Target, a bacterial phosphatase: MNASKTIIGVAIATLISSPIAAQTTPQPLETVRNFQVVNANLSSAGQIGYDQIPLLSEQGYDVVVNLAIADERRNGEEGFLVAETGLTYVHIPVDWETPEVADVRMFFDVMEANEGRKVFVHCFANMRASAFVYMYRTLVEAVPEAEALATMNEVWDPDEFDQWAELIRKAQTELKQN

Starting design, a 64-residue minibinder: MRLKLLYAIYTYNKETRTGTIIEVYRDLDDPDPDEDIVVVEVYSVDADGTRTLIGSSTSLVPRR

Folding the sequences together gives this model.
């Protein structure tokens, strides 16, 4: 088996200044699509901008979990940029049409390995992310169903999508830890 | 051989100014229903963004 990959995962961004002041200040994390503070150690969101990544370190995040599929323009360079700030970056690409219980299990393993650390979980729109967080909170952290559901439902209702309703049901059957 | 990325982990060492990327794949052509063929690749990333493969392995992992 030959699995050789040469992927240059870092784009070099060059900033050019001019006599007219260029805006270089990143927008606050709260402007990320559907940004949500779940608790003191956990936030979920849509796709963070590359210029906003340093804000994660500045606000005390330790880990970034990206659940979106790979997209060269939106997140192809994200992992290196996050890691350069001193954070751990984990990418678990979750397919929207066929999300798998194995993806959820991997997410649980990542969260449990980073217990006590501040985690930023994201995808493109916070739909995948909020659903994975909901499953983690109810199946691992034993947060009451109504509380965890209300938080996710501020973003969307996965029961409106057959494959997401099925994923949640399978996770509740296969991954419940007591 | 078709590989699906299961996950990737990126870290950075400020003292050596180098990154490490671990990519973990599943072989989609694996016919065995009870085991996954898992490929792990480890890269070093230098300050200019160049990735160098520094390790790889292939393992049979029981399906969880």
């Amino acid at each position: 088996m030959n699995a050789s990959k040469t992927i240059i995962g870092v784009a070099i961004a060059t900033l050019i200044s001019s006599p007219i002041a260029a805006q270089t200040t990143p927008q606050p994390l709260e402007t990320v699509r559907n940004f949500q503070v779940v608790n003191a150690n956990l936030s979920s969101a849509g796709q963070i901008g590359y210029d906003q990544i340093p804000l994660l370190s500045e606000q005390g995040y330790d880990v970034v979990v990206n659940l979106a599929i790979a997209d060269e323009r939106r997140n192809g360079e994200e992992g290196f940029l996050v890691a350069e700030t001193g954070l751990t970056y984990v990418h678990i690409p979750v397919d929207w049409e066929t999300p798998e219980v194995a993806d959820v299990r991997m997410f649980f393993d990542v969260m449990e390995a980073n217990e006590g650390r501040k985690v930023f979980v994201h995808c493109f729109a916070n739909m995948r992310a909020s659903a994975f967080v909901y499953m983690y909170r109810t199946l691992v952290e034993a947060v009451p169903e109504a509380e965890a559901l209300a938080t996710m439902n501020e973003v969307w209702d996965p029961d409106e999508f057959d494959q997401w309703a099925e994923l949640i049901r399978k996770a509740q059957t296969e991954l419940k830890q007591n | 051989m078709r590989l699906k990325l299961l996950y990737a982990i990126y870290t950075y060492n400020k003292e050596t100014r180098t990154g490490t990327i671990i990519e973990v794949y599943r072989d989609l052509d694996d016919p065995d229903p009870d085991e996954d063929i898992v490929v792990v690749e480890v890269y070093s990333v230098d300050a200019d963004g160049t990735r160098t493969l520094i390790g790889s392995s292939t393992s049979l992992v029981p399906r969880r």

The site centred on a target strand and its neighbouring helices. Binder Ala8 and Tyr10 paired with that strand through backbone hydrogen bonds to His91 and Tyr89. Binder Leu5, Tyr7 and Val45 rested on target Pro93, Met106 and Phe80, respectively, and binder Tyr12 on target Ala83 and Glu84. Salt bridges linked binder Lys4 and Arg26 to target Glu100, and binder Arg64 to target Asp109.

All structures and binding outcomes here were computed, not measured.

## Design 1

The binder swaps Arg17Lys, Gly19Tyr and Glu35Asp were together predicted to improve binding greatly. Where glycine had made no steady contact, Tyr19 lay against target Phe80, Ala83 and Glu84 and hydrogen-bonded to Glu84. Binder Tyr10 and Ile21 also gained contact with Phe80. Positions 17 and 35 stayed off the target, so the new ring and its hydroxyl were the likeliest cause. All three swaps were carried forward.

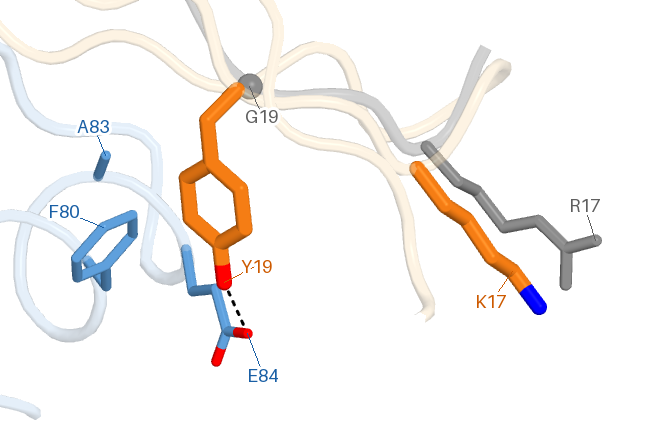
Gly19Tyr and Arg17Lys, with old side chains gray, new ones orange, and target Phe80, Ala83 and Glu84 blue. These views use one predicted model apiece and draw its polar contacts as dashes; some don't hold up in repeat predictions, and the text doesn't count them.

## Design 2

With Lys4Asn and Thr11Leu, the modelled interaction got much weaker than in the best design so far, and no reliable pose emerged. Neutral asparagine could not replace lysine's salt bridge to target Glu100, though leucine may also have fitted poorly where threonine had only grazed target Ala83 and Thr88.

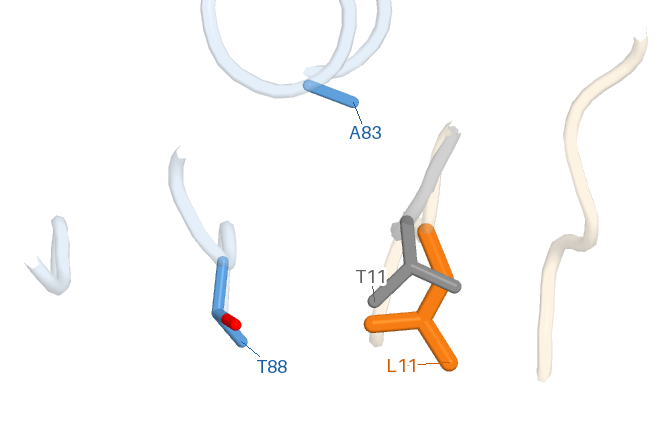
Thr11Leu overlaid on the earlier pose, with target Ala83 and Thr88.

## Design 3

Tyr7Asn, Tyr10Gln and Ile21Ala were predicted to be severely damaging, leaving the binder's placement uncertain. Tyr7 had covered target Ile92 and Met106, Tyr10 target Gly79, Phe80 and Tyr89, and Ile21 target Phe80. Smaller or more polar replacements probably left too much of this hydrophobic surface bare.

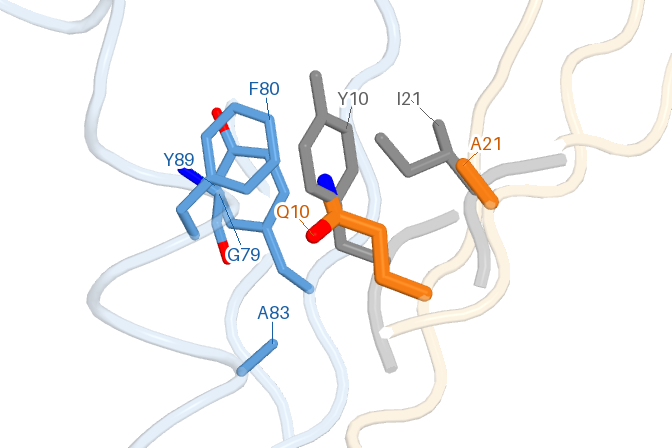
Tyr10Gln and Ile21Ala on the earlier pose, with target Gly79, Phe80, Ala83 and Tyr89.

## Design 4

Combining Leu6Asn, Tyr12Trp and Val45Met was predicted to impair binding sharply. Leu6 had brushed target residues His91 to Pro93, while Tyr12 and Val45 had touched the target helix bearing Phe80. Bulkier side chains may have crowded that helix, but without a dependable pose the cause remained open.

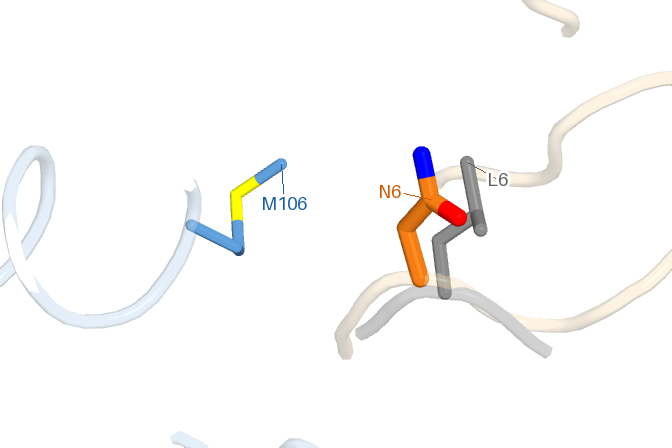
Leu6Asn, with target Met106.

## Design 5

Tyr7Ser, Thr11Ile and Arg64Tyr made the modelled interaction far weaker, with no convincing binding arrangement. Serine was probably too small to span target Ile92 and Met106, and tyrosine lacked the charge that had paired Arg64 with target Asp109. Position 11 had made only marginal contact.

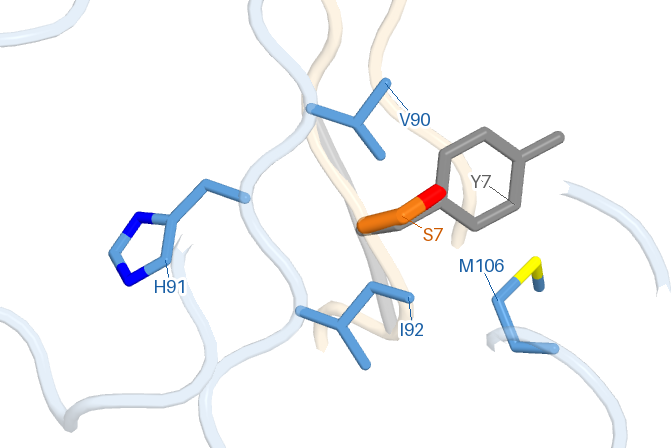
Tyr7Ser, with target Val90, His91, Ile92 and Met106.

## Design 6

The pair Tyr7His and Tyr10Asn was predicted to be highly damaging, and the binder could not be placed reliably. Both tyrosines had pressed against largely nonpolar surface along the target strand, which smaller, more polar side chains presumably suited less well.

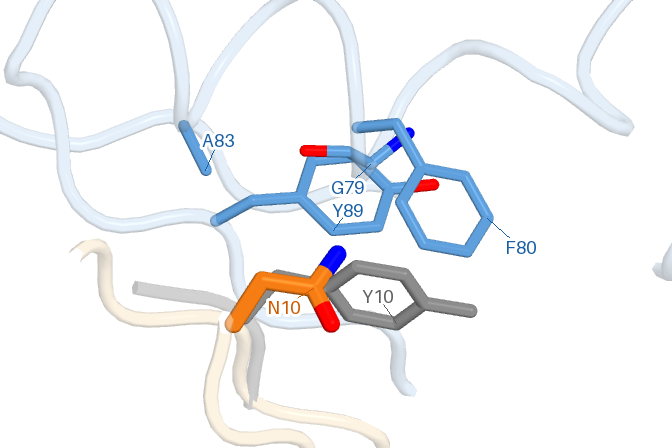
Tyr10Asn on the earlier pose, with target Gly79, Phe80, Ala83 and Tyr89.

## Design 7

Lys14Pro and Tyr19Leu were predicted to impair binding greatly. Leucine kept contact with target Phe80 but lost Ala83 and Glu84, including the hydrogen bond. Position 14 had no steady target contact before or after, although proline could have strained its loop.

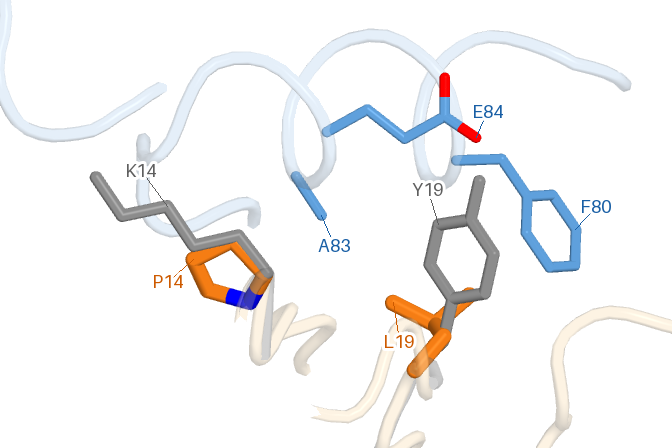
Tyr19Leu and Lys14Pro, with target Phe80, Ala83 and Glu84.

## Design 8

When Tyr19Leu came with Asp27Asn, the modelled interaction got weaker. Leu19 again reached only target Phe80, and position 27 stayed out of contact. The repeated loss suggested that leucine was a poor substitute for tyrosine, while its smaller size here suggested that the accompanying swap mattered too.

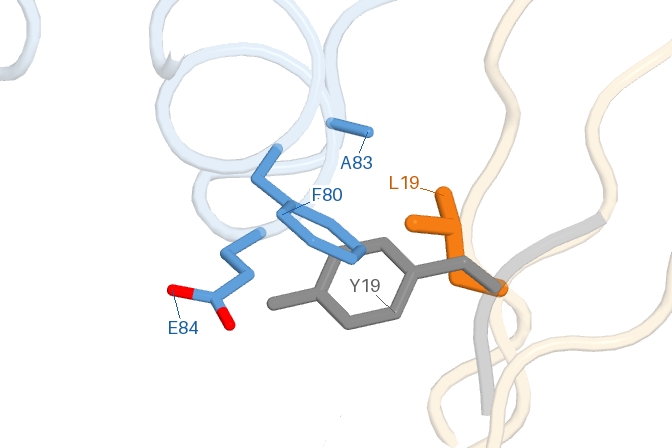
Tyr19Leu, with target Phe80, Ala83 and Glu84.

## Design 9

Tyr12Asn with Ile21Met was predicted to be damaging. Asn12 touched target Ala83 and hydrogen-bonded to its backbone but lost Glu84, while binder Met21 and Val45 came off target Phe80. Binder Tyr43 and Arg51 met that ring instead, and Arg51 formed a salt bridge with target Glu77 as binder Arg26 lost its own with Glu100. The gains apparently did not cover the losses.

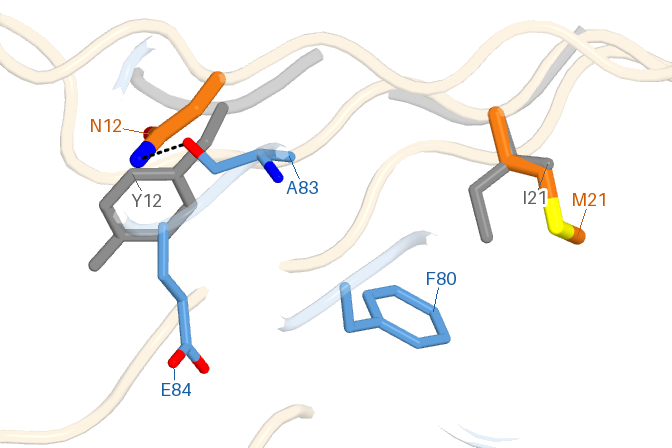
Tyr12Asn and Ile21Met, with target Phe80, Ala83 and Glu84.

## Design 10

After Leu6Glu, Tyr10Phe and Arg26His, the modelled interaction was much weaker and its geometry uncertain. The swaps put a charge near target Ile92 and Pro93, removed the hydroxyl of binder Tyr10 and took a salt-bridge partner from target Glu100. Any of these could have contributed.

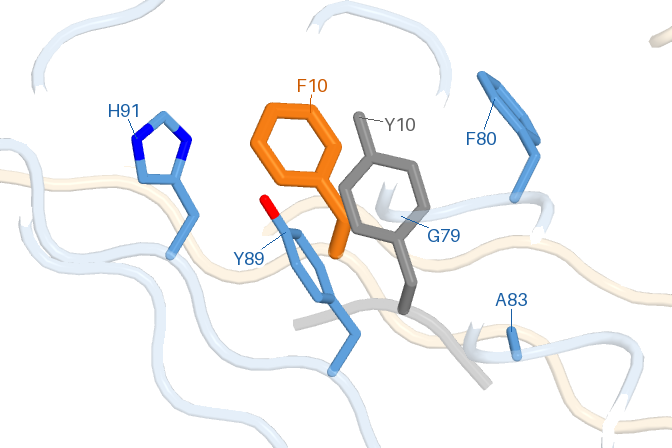
Tyr10Phe on the earlier pose, with target Gly79, Phe80, Ala83, Tyr89 and His91.

## Design 11

Leu6Ile, Tyr10Pro and Arg26Asn were predicted to impair binding severely and gave no trustworthy pose. Proline lacks a backbone amide hydrogen, so it probably disrupted strand pairing with target Tyr89. The ring at binder position 10 and the charge at 26 were also gone.

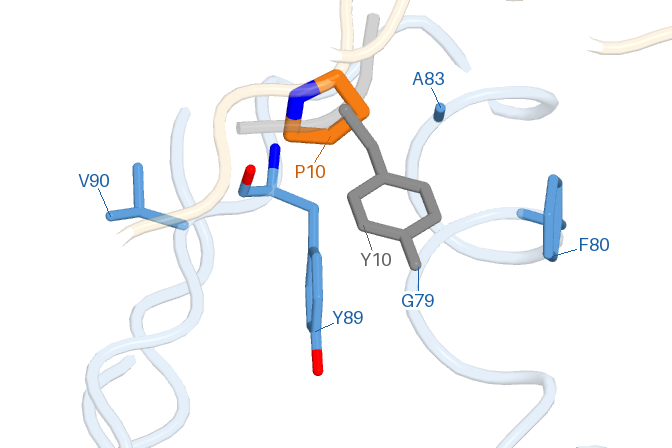
Tyr10Pro on the earlier pose, with target Gly79, Phe80, Ala83, Tyr89 and Val90.

## Design 12

Together, Tyr19Gly, Leu28Glu and Asp35Glu were predicted to be very damaging. Position 19 lost its hold on the target helix, and binder Ile21 left target Phe80. Neither 28 nor 35 made steady target contact, which again pointed to Tyr19, perhaps partly as a support for Ile21.

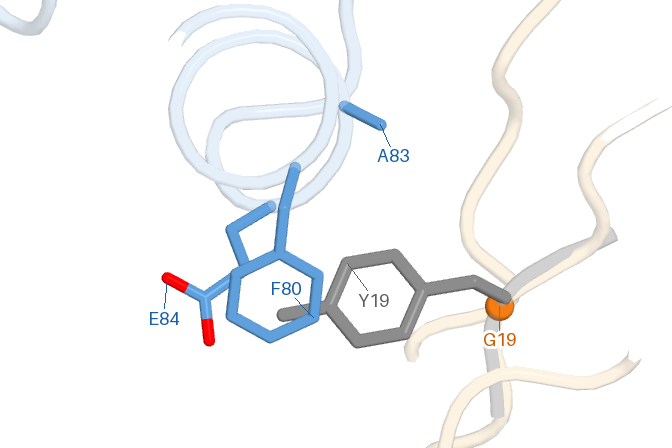
Tyr19Gly, with target Phe80, Ala83 and Glu84.

## Design 13

Tyr12Met and Tyr19Ala weakened the modelled interaction greatly. Met12 still touched target Ala83 and Glu84, whereas Ala19 retained only Phe80. The lost reach and hydrogen bond at binder position 19 offered the clearest explanation, though methionine may also have packed less well than a ring.

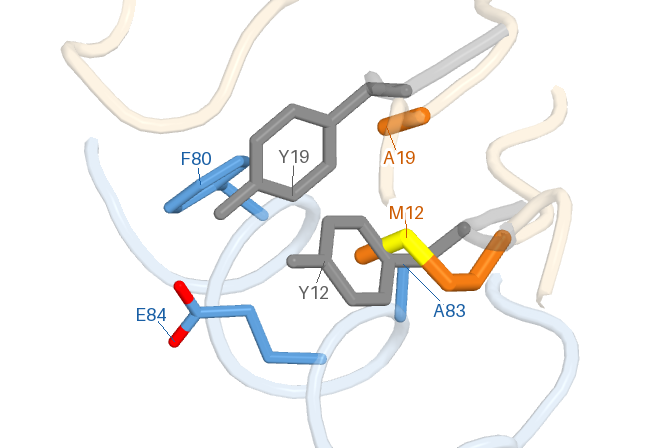
Tyr12Met and Tyr19Ala, with target Phe80, Ala83 and Glu84.

## Design 14

Ile22Thr and Glu23Arg were predicted to be advantageous, and this became the best design so far. Neither position made steady target contact before or after. Elsewhere, binder Arg51 gained a salt bridge to target Glu77 and leaned on Phe80, while binder Arg26 and Val45 left target Glu100 and Phe80, respectively. The effect was presumably indirect, and the contacts did not fully explain it, since similar shifts had occurred in design 9.

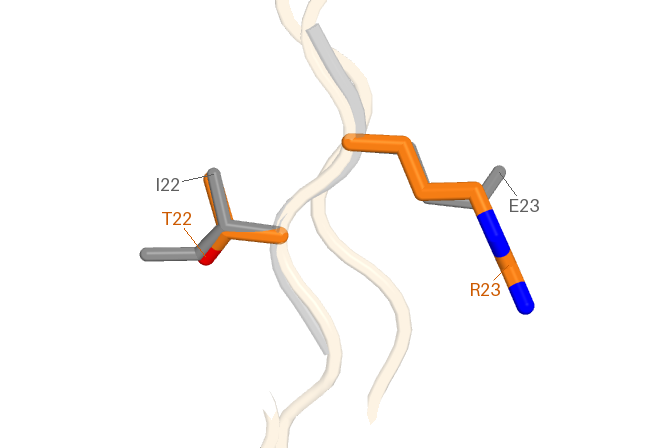
Ile22Thr and Glu23Arg, with no target residue close enough to draw.

## Design 15

Adding Ile9Thr and Tyr10Ala to design 14 was predicted to impair binding greatly. Ala10 kept the backbone pairing and contact with target Gly79 and Tyr89, but lost Phe80. Binder Thr9 settled against target Val90, and binder Tyr19 gained contact with target Ala83 and a hydrogen bond to the Phe80 backbone. These additions seemingly could not replace the missing ring, although Ile9Thr may have shared the blame.

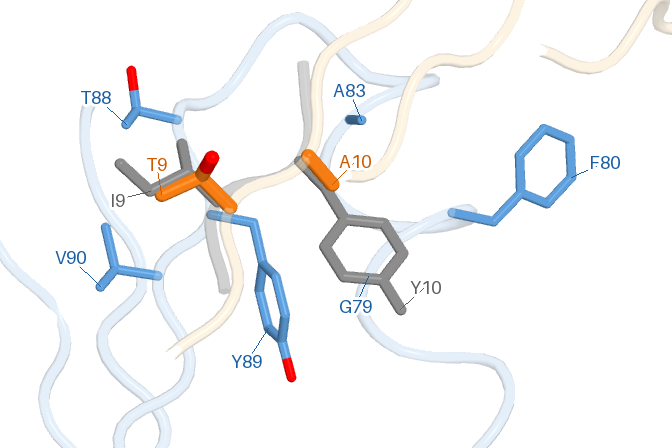
Tyr10Ala and Ile9Thr, with target Gly79, Phe80, Ala83, Thr88, Tyr89 and Val90.

## What the predictions favored

Design 14 was best overall, predicted to bind far better than the start. It carried Arg17Lys, Gly19Tyr, Ile22Thr, Glu23Arg and Glu35Asp.

Final sequence: MRLKLLYAIYTYNKETKTYTITRVYRDLDDPDPDDDIVVVEVYSVDADGTRTLIGSSTSLVPRR

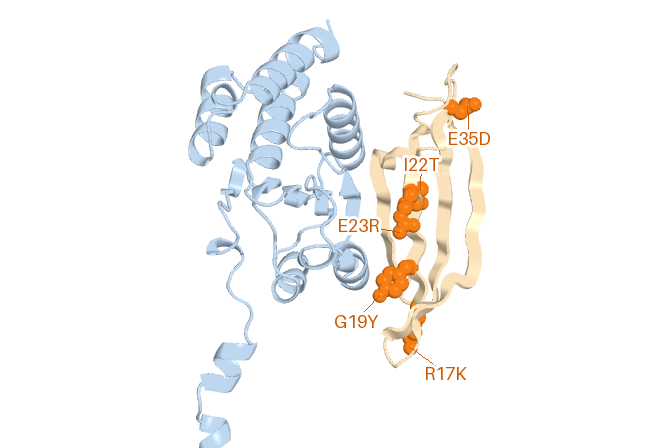
The final complex, with the target pale blue, the binder pale orange and side chains that differ from the start as orange spheres.

The predictions favored a binder strand paired to the target through positions 8 and 10, surrounded by large side chains. Tyrosine at binder position 19 had the best support, combining a ring against target Phe80 with a hydrogen bond to Glu84. Binder Tyr10 and hydrophobic Ile21 also covered Phe80, with Tyr7 over target Ile92 and Met106, and Tyr12 over target Ala83 and Glu84. Positive charges at binder positions 4, 51 and 64 met target Glu100, Glu77 and Asp109, respectively.

Because swaps always came in groups, these individual preferences remained inferences. Overall, the predictions argued against shrinking the interface tyrosines, putting proline in the pairing strand, or removing the charges at binder positions 4 and 64.